Target, a HotDog ACOT-type domain-containing protein: MTDQPQTAHSELPGKPTSASRTTLSHIMTGSETNLYGTVHGGVIMKLADDAAGAVAGRHSGGPAVTASMDEMVFLEPVRVGDLVHVKAQVNWTGRTSMEIGVRVLAERWNESTPATHVGSAYLVFAAIDESGKPRPVPPVIPETEQDRRRYQEAQIRRTHRLARRRAIRDLRASRVAQ

Starting minibinder: MSEFERMIERIESILEQMREVGDSDKEEFRRLHNEHDEAMGELAKYAKENGLRGNPEYLDNFFDAVFEMDEIMQ

A model of the two together, with the target as the first chain:
Amino acid sequence: MTDQPQTAHSELPGKPTSASRTTLSHIMTGSETNLYGTVHGGVIMKLADDAAGAVAGRHSGGPAVTASMDEMVFLEPVRVGDLVHVKAQVNWTGRTSMEIGVRVLAERWNESTPATHVGSAYLVFAAIDESGKPRPVPPVIPETEQDRRRYQEAQIRRTHRLARRRAIRDLRASRVAQ
Amino acid sequence: MSEFERMIERIESILEQMREVGDSDKEEFRRLHNEHDEAMGELAKYAKENGLRGNPEYLDNFFDAVFEMDEIMQ
């Protein structure tokens, strides 16, 4: 039942989370590690941004730029020889922005056990056109209970992110006025 | 005040007006939304013409404007 006149917030048909879901896989080599054979966190962060950027581009249908990495958590070390899977999907969409959730899994080269969840990240992208102007994105359509939970969690992260940005901006403005 | 700073102030003013109007005047809200879109386009053009696309101050203000609009449209 429709109870609204046309508004600006409902311009594009939605896309399901599965339409842009992406996995990037990478074997960790010695060039990415320290002396103890563990992979530097920055390597994992770059792979997360690469996967998330692919999802943002596929979901929005055009260029998208990383606005922030809201949170990156490392749960287990990643080692030389591990096969790393970086799995990304859209958690939440605004009008021109998206939060992309990333899970990082590692298969140990010398074990026959299932892949281990070794990290998570949440990245925020803004869709832009070729001139750099913000560009509307399709709303994400959660497909599973887990997708709906991730959507709700992303809203919480967004609320706190906005509050933090405002607080810092307000503090900087008060310094100029003094 | 620099041209960049004037553009940012215009965008912030539009966002403030949109928050004040809210649901009380849907036609005015839509007009302000269109003004914001135009202002963001002008800011992006200015940044391109002046080599500011990688500049931290530009990016911070650009993303603030994007995120604030997302909140208003929610």
């Amino acid at each position: 039942m429709t109870d609204q006149p046309q508004t600006a917030h409902s311009e594009l048909p939605g896309k399901p989370t599965s339409a842009s879901r992406t996995t990037l896989s990478h074997i960790m080599t010695g060039s990415e590690t320290n002396l103890y054979g563990t992979v530097h966190g920055g390597v994992i962060m770059k792979l997360a941004d690469d996967a998330a950027g692919a999802v943002a581009g596929r979901h929005s249908g055009g260029p998208a730029v990383t606005a922030s990495m809201d949170e990156m958590v490392f749960l287990e070390p990643v080692r030389v020889g591990d096969l790393v899977h970086v799995k990304a999907q859209v958690n939440w969409t605004g009008r021109t922005s998206m939060e992309i959730g990333v899970r990082v899994l590692a298969e140990r080269w010398n074990e026959s056990t299932p892949a281990t969840h070794v990290g998570s990240a949440y990245l925020v992208f803004a869709a832009i056109d070729e001139s750099g102007k913000p560009r509307p994105v399709p709303p994400v359509i959660p497909e599973t209970e887990q997708d709906r939970r991730r959507y709700q969690e992303a809203q919480i992260r967004r609320t706190h992110r906005l509050a933090r940005r405002r607080a810092i901006r307000d503090l900087r403005a008060s310094r100029v006025a003094q | 005040m620099s041209e960049f700073e004037r553009m940012i102030e215009r965008i912030e003013s539009i966002l403030e007006q949109m928050r004040e109007v809210g649901d009380s005047d849907k036609e005015e809200f839509r007009r302000l939304h269109n003004e914001h879109d135009e202002a963001m386009g002008e800011l992006a053009k200015y940044a391109k013409e002046n080599g500011l696309r990688g500049n931290p101050e530009y990016l911070d203000n650009f993303f603030d404007a994007v995120f604030e609009m997302d909140e208003i449209m929610q």

All structures and binding outcomes here are computed predictions rather than measurements.

## Mutant 1

Arg30Gln alters a binder helix 2 residue that has no stable contact with the target. The calculation sees no real difference, so the parent sequence stays. Gln30 finds no partner either, which probably explains the tie.

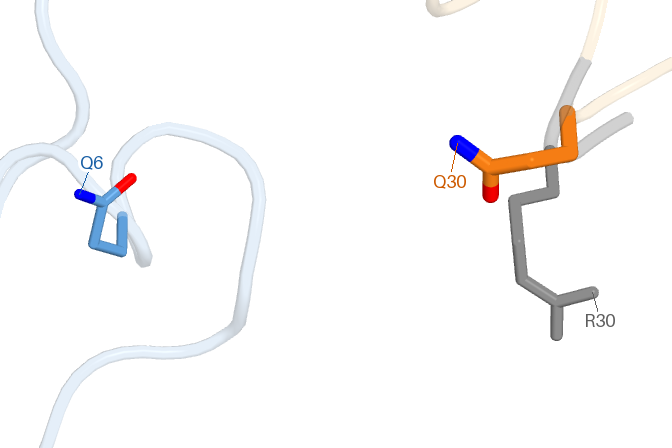
Arg30Gln near target Gln6, with the old side chain gray, the new one orange and target residues blue. Here and below, any dashes link polar atoms that lie close in one sampled model; a bond that most other predictions lack is treated as absent in the text.

## Mutant 2

His33Phe replaces a helix 2 histidine that lies against target Arg95 and hydrogen-bonds to it. The mutant outperforms in silico and becomes the parent sequence. Phe33 gives up the hydrogen bond but rests against both Arg95 and target Gln6, suggesting that a larger nonpolar ring suits this spot.

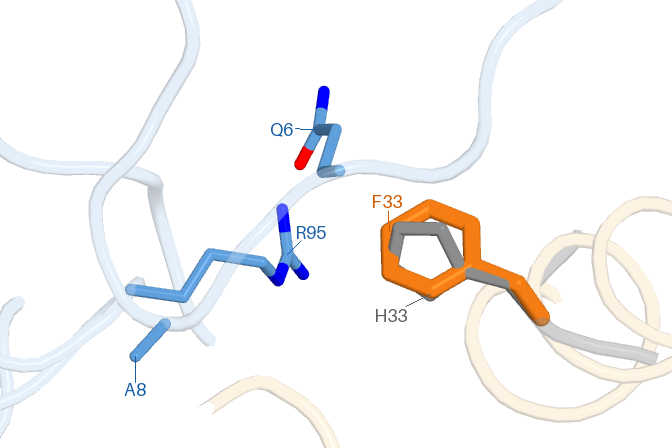
His33Phe with target Gln6, Ala8 and Arg95.

## Mutant 3

Arg30Gln is repeated in the Phe33 background, where Arg30 grazes target Asp3 and Pro5. Predicted binding is about level, and the mutation is not kept. Gln30 only brushes target Pro5 and Gln6, apparently trading one marginal contact for another.

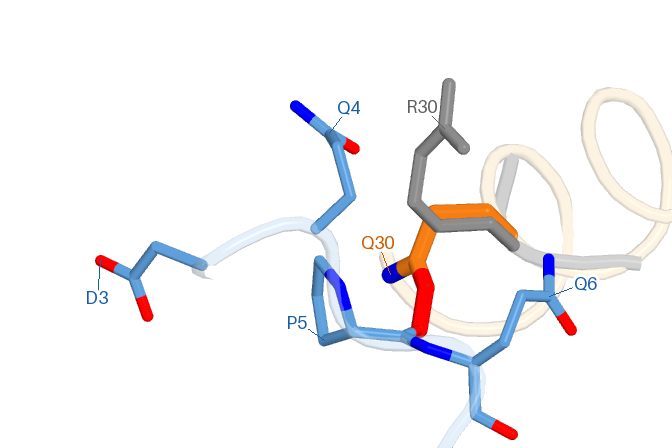
Arg30Gln beside target Asp3, Gln4, Pro5 and Gln6.

## Mutant 4

Asp37Asn + Phe63Leu + Val66Lys + Gln74Val changes four interface residues. Asp37 forms a salt bridge with target Lys133, Phe63 covers target Val65, Ala67 and Ala126, Val66 meets target Pro134, and Gln74 hydrogen-bonds to target Arg158.

The calculation strongly disfavors the set. No reliable pose emerges, so new contacts cannot be read. A lysine charge in a nonpolar contact is one plausible cause, but no mutation is isolated.

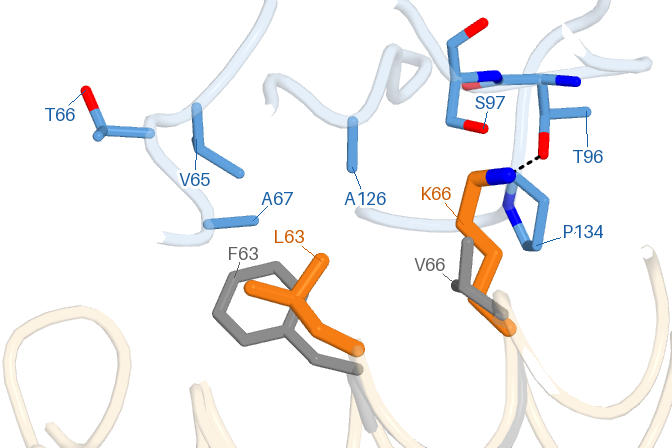
Phe63Leu and Val66Lys with target Val65, Ala67, Ala126 and Pro134.

## Mutant 5

In Arg30Gln + Gly54Asn + Met69His + Glu71Asp, only Glu71 starts with firm contacts, touching target Leu162 and pairing with target Arg166. By the model, this mutant is more likely to bind, and all four mutations enter the parent sequence.

On helix 3, Asp71 keeps both partners and adds a salt bridge to target Arg158, while His69 settles against target Arg95. Gln30 stays peripheral, loop residue Asn54 has no partner, and binder Phe67 leaves Leu162. The new arginine contacts are the likeliest source of the gain, though their shares are unknown.

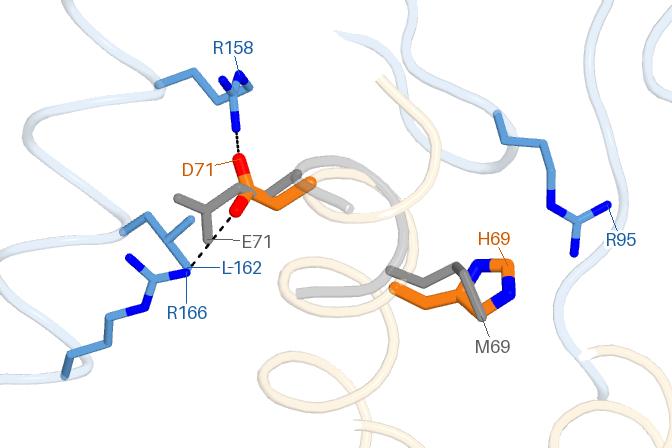
Glu71Asp and Met69His with target Arg95, Arg158, Leu162 and Arg166.

## Mutant 6

Arg19Trp removes a helix 1 positive charge lying close to another, target Arg166. It underperforms badly in silico and is dropped. Trp19 hardly reaches Arg166, while binder Phe67 gains contact with target Leu162 and a backbone hydrogen bond to target Arg158. These contacts do not explain the loss.

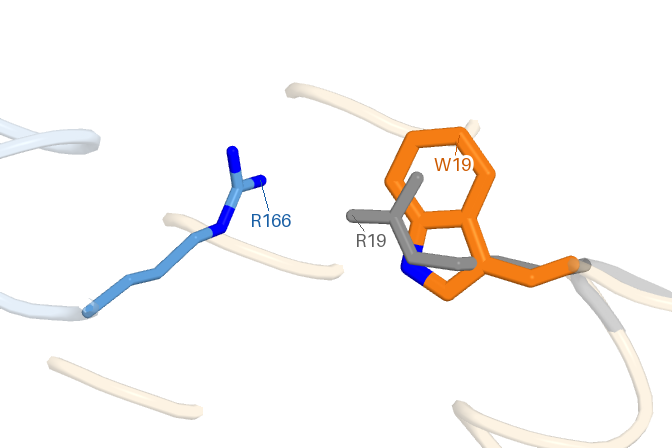
Arg19Trp next to target Arg166.

## Mutant 7

Glu68Trp replaces a helix 3 acid that bridges target Arg166 and Arg169. The model finds binding less likely, so Glu68 stays. Trp68 merely skims target Leu162, and binder Asp71 also loses Arg166. Binder Glu12 picks up a salt bridge to Arg169, but this seemingly cannot repay the lost charge pairs.

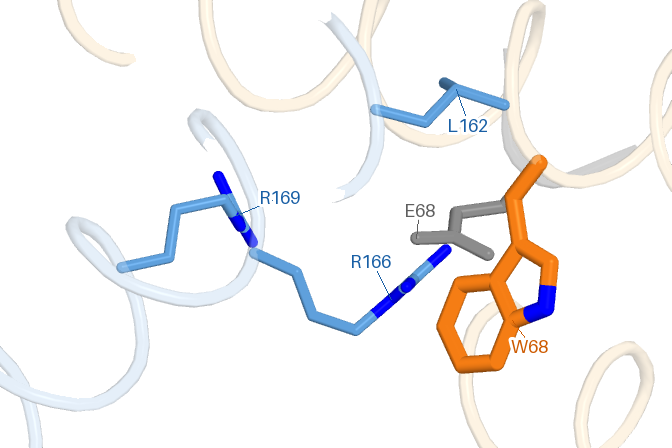
Glu68Trp with target Leu162, Arg166 and Arg169.

## Mutant 8

Gln30His + Asn34Phe + Phe63Leu + Asp70Asn alters two peripheral residues and two central ones. Phe63 covers the target's nonpolar strand patch. Asp70 hydrogen-bonds to the backbone of target Arg95, Thr96 and Ser97, and to the latter two side chains.

The combination is heavily disfavored by the calculation and set aside. Asn70 loses Ser97, though its backbone bonds to target Arg158, and Leu63 retains only target Ala67. His30 and Phe34 make little or no contact. Thinner packing and a neutral amide in the carboxylate's site may both contribute.

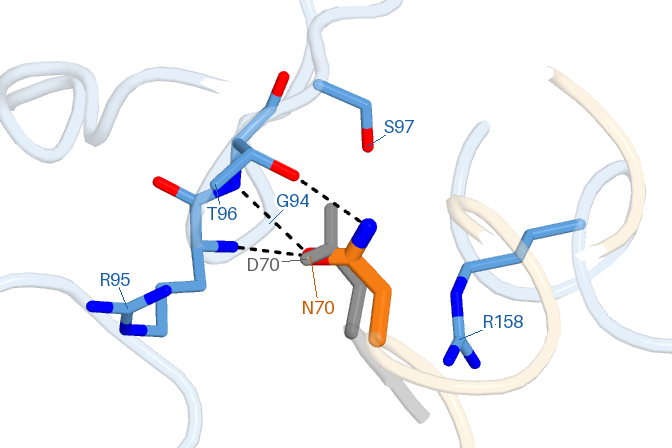
Asp70Asn with target Gly94, Arg95, Thr96, Ser97 and Arg158.

## Mutant 9

Met40Phe + Asp64Tyr + Glu68Tyr + Asp70His introduces four rings. Met40 touches target Pro134, Asp64 and Glu68 together pair with target Arg165, Arg166 and Arg169, and Asp70 holds the target's Arg95 loop.

Modelled binding becomes far less likely, and the parent sequence stands. The binder cannot be placed with confidence. Removing three acids from an arginine-rich interface is a reasonable suspect.

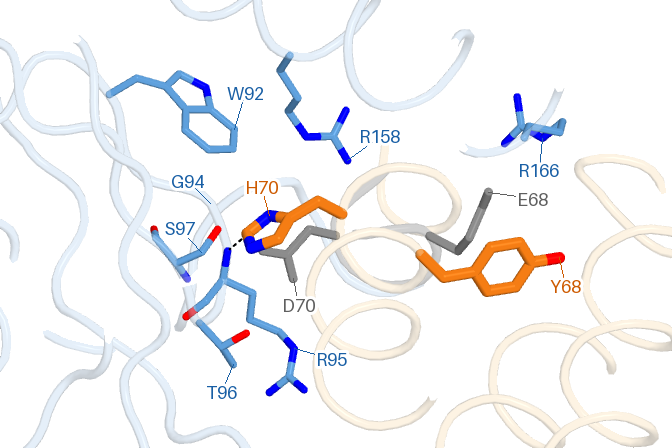
Asp70His and Glu68Tyr with target Arg95, Thr96, Ser97 and Arg166.

## Mutant 10

His36Tyr changes a helix 2 residue with no lasting target contact. The calculation favors it, and Tyr36 joins the parent sequence. The tyrosine lightly touches target Arg95 and Pro134. It may fill space between their loops, although such faint contacts are thin evidence.

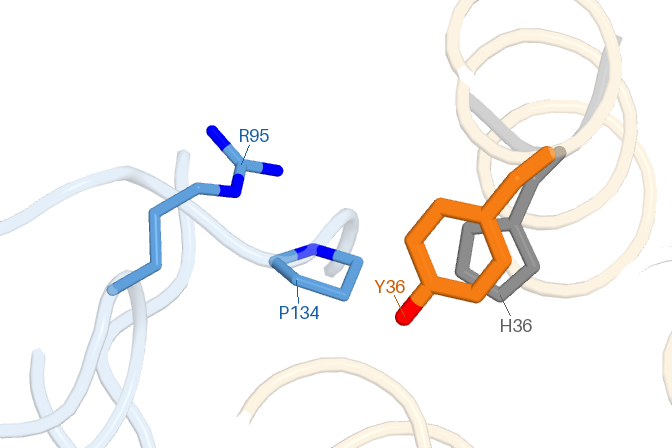
His36Tyr with target Arg95 and Pro134.

## Mutant 11

Asp37Pro + Asp64Asn + Phe67Val + Glu68Val replaces three acids that pair with target Lys133, Arg165, Arg166 and Arg169, plus a ring lying on target Ala67, Val124 and Arg165. The mutant underperforms in silico and is discarded.

The binder shifts position. Pro37 grazes Lys133, Asn64 hydrogen-bonds to Arg165, Val67 meets target Leu162, and Val68 has no partner. Lost salt bridges, reduced packing and a proline within a helix could each matter.

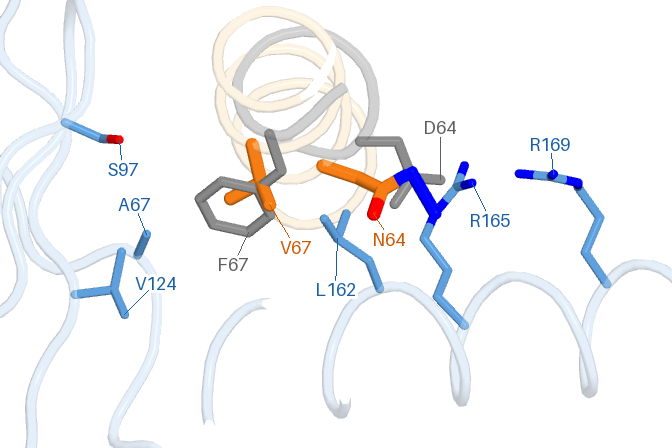
Phe67Val and Asp64Asn with target Ala67, Val124, Leu162, Arg165 and Arg169.

## Mutant 12

Next is Phe29Leu + Asp60Glu + Val66Asn + His69Tyr. Phe29 has no regular target partner, Asp60 pairs with target Arg165 and Arg172, Val66 touches target Pro134, and His69 hydrogen-bonds to target Arg95. In silico, the set underperforms by a wide margin and is not kept.

Glu60 retains only Arg172, Asn66 exchanges Pro134 for a hydrogen bond to target Thr96, and Tyr69 stays against Arg95 while bonding to the backbone of target Ala8. Leu29 remains out of contact. The new hydrogen bonds seem insufficient to offset the losses.

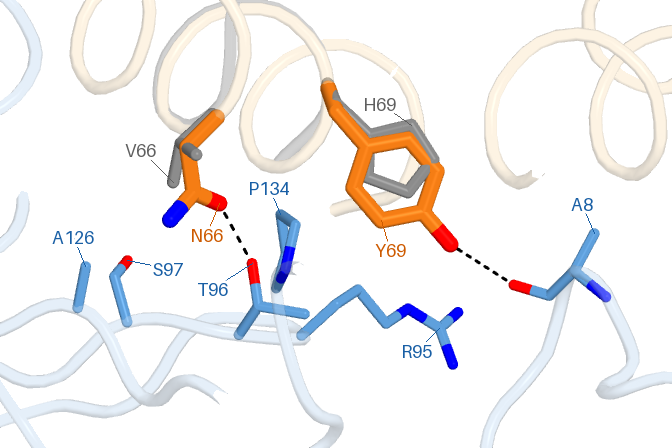
Val66Asn and His69Tyr with target Ala8, Arg95, Thr96 and Pro134.

## Mutant 13

Ile8Ala trims a helix 1 residue outside the interface. The model rates both versions alike, so Ile8 remains. The alanine is also out of contact, which likely explains the tolerance, although binder Asp60 loses its backbone hydrogen bond to target Arg165.

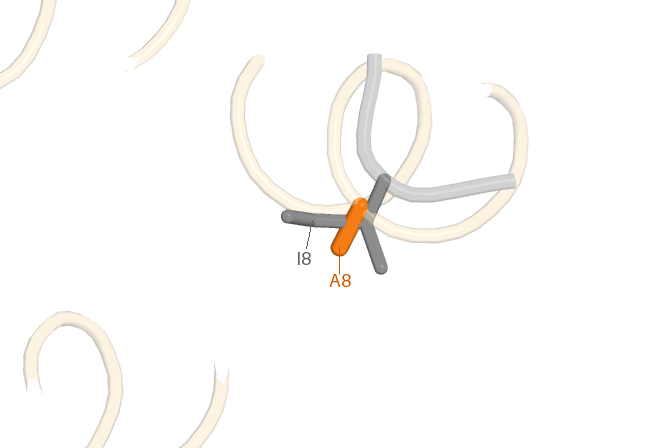
Ile8Ala, with no target residue near enough to draw.

## Mutant 14

Gln30Arg restores the original residue where Gln30 now brushes target His9. The prediction is essentially unchanged, and Gln30 stays. Arg30 makes no persistent contact, while binder Gln74 gains a hydrogen bond to target Arg158. Position 30 again appears indifferent to this exchange.

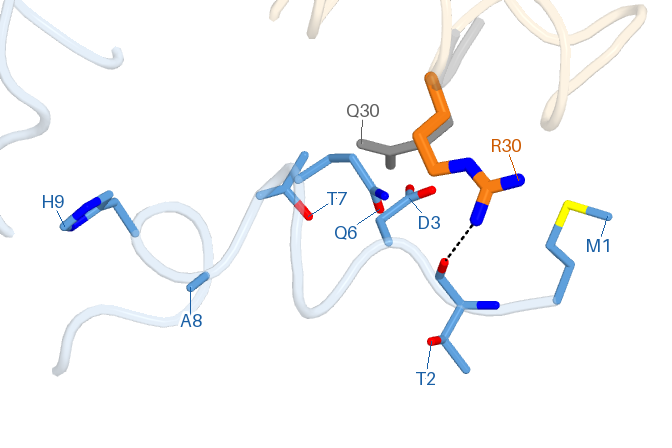
Gln30Arg near target Gln6, Thr7, Ala8 and His9.

## Mutant 15

Phe63Trp enlarges the ring on target Val65, Ala67 and Ala126. It is disfavored by the calculation and dropped. Trp63 keeps those partners and adds target Thr66, but binder Phe62 loses target Ile128 and binder Phe67 loses target Ala67. The extra bulk probably unseats its neighbors.

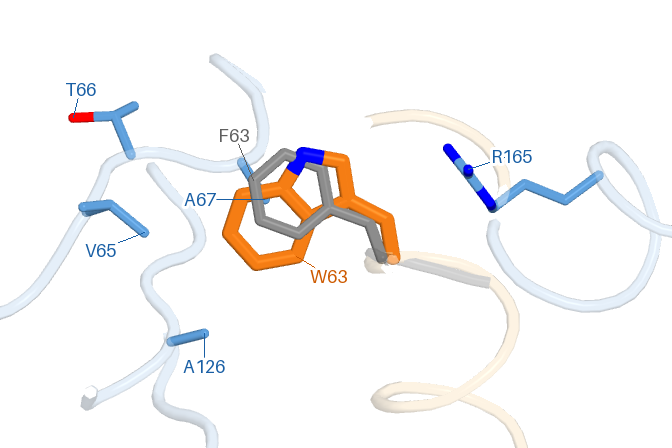
Phe63Trp with target Val65, Thr66, Ala67 and Ala126.

## Mutant 16

Phe29Ile changes a helix 2 ring with no consistent target contact. The mutant is much less likely to bind, by the model, so Phe29 is retained. Ile29 grazes target Gln6. Binder Arg53 and Gln74 gain hydrogen bonds, while Asp60 loses target Arg172 and Met73 loses target Arg95. These scattered changes offer no clear explanation, though Phe29 may support the binder's own fold.

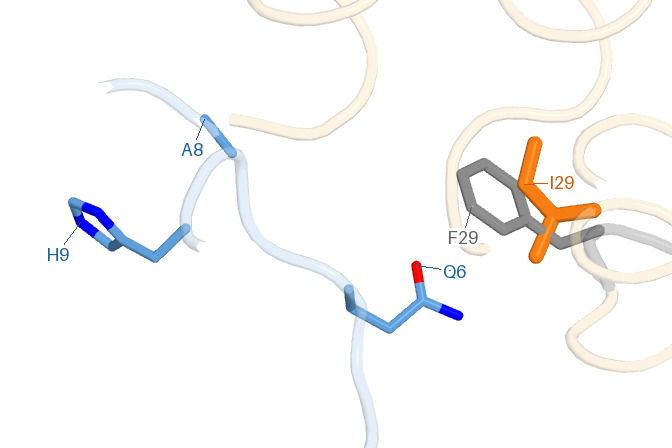
Phe29Ile near target Gln6, Ala8 and His9.

## Mutant 17

Asp37Gly removes the helix 2 side chain paired with target Lys133. This underperforms in silico, leaving the parent sequence in place. Gly37 only skirts Lys133 and target Pro134, and binder Phe33 moves from target Arg95 to Thr96 and Pro136. The missing salt bridge is a likely cause, perhaps compounded by a more flexible helix.

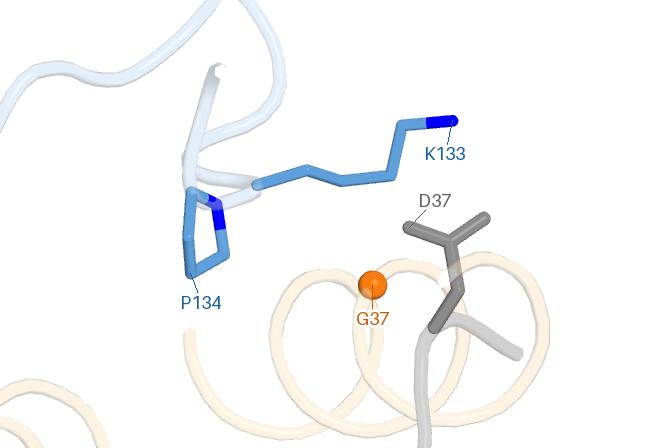
Asp37Gly with target Lys133 and Pro134.

## Mutant 18

Phe33Tyr + Gly41Glu + Asp60Glu + Asp71Glu enlarges four residues. Phe33 rests on target Arg95, Gly41 brushes target Lys133, Asp60 pairs with target Arg165 and Arg172, and Asp71 with target Arg158 and Arg166. The calculation sharply disfavors the mutant, and it is discarded.

Tyr33 adds a hydrogen bond to Arg95 and Glu41 leans on Lys133, but Glu60 loses Arg165, Glu71 loses Arg158, and binder Glu68 loses target Arg169. The longer acids may fit the arginine spacing poorly, though neither is tested alone.

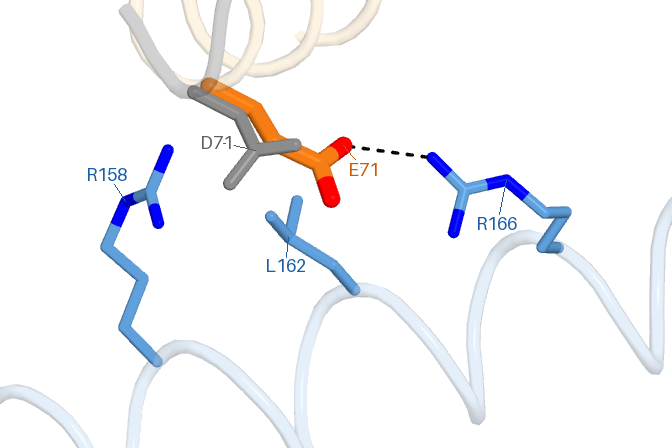
Asp71Glu with target Arg158, Leu162 and Arg166.

## The resulting design

Best sequence overall: MSEFERMIERIESILEQMREVGDSDKEEFQRLFNEYDEAMGELAKYAKENGLRNNPEYLDNFFDAVFEHDDIMQ

It carries Arg30Gln + His33Phe + His36Tyr + Gly54Asn + Met69His + Glu71Asp, far outperforms the starting design in silico, and has a confidently predicted interface.

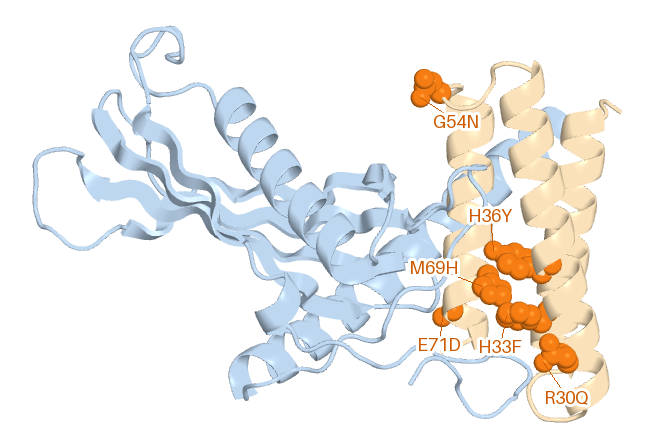
The final complex, with the target pale blue, the binder pale orange and side chains that differ from the start as orange spheres.

The predictions favor a binder whose helix 3 combines nonpolar packing with well-placed acids. Phe63 and Phe67 cover the target's strand patch of Val65, Ala67, Val124 and Ala126, while binder Phe62, Val66 and Met40 gather around target Pro134. Binder Asp60, Asp64, Glu68 and Asp71 pair with the target's helical arginines, with aspartate tentatively preferred at 60 and 71. Asp70 hydrogen-bonds to target Arg95 through Ser97, and Asp37 pairs with target Lys133. Rings at binder positions 33 and 36, and possibly 69, suit the surroundings of Arg95.

The predictions argue against removing the interface acids, enlarging Phe63, or assuming that Arg19 and Phe29 are free to change because they lack favorable target contacts. Smaller side chains at 63 and 67 and polar ones at 66 also look unfavorable, though that evidence comes only from combined mutations.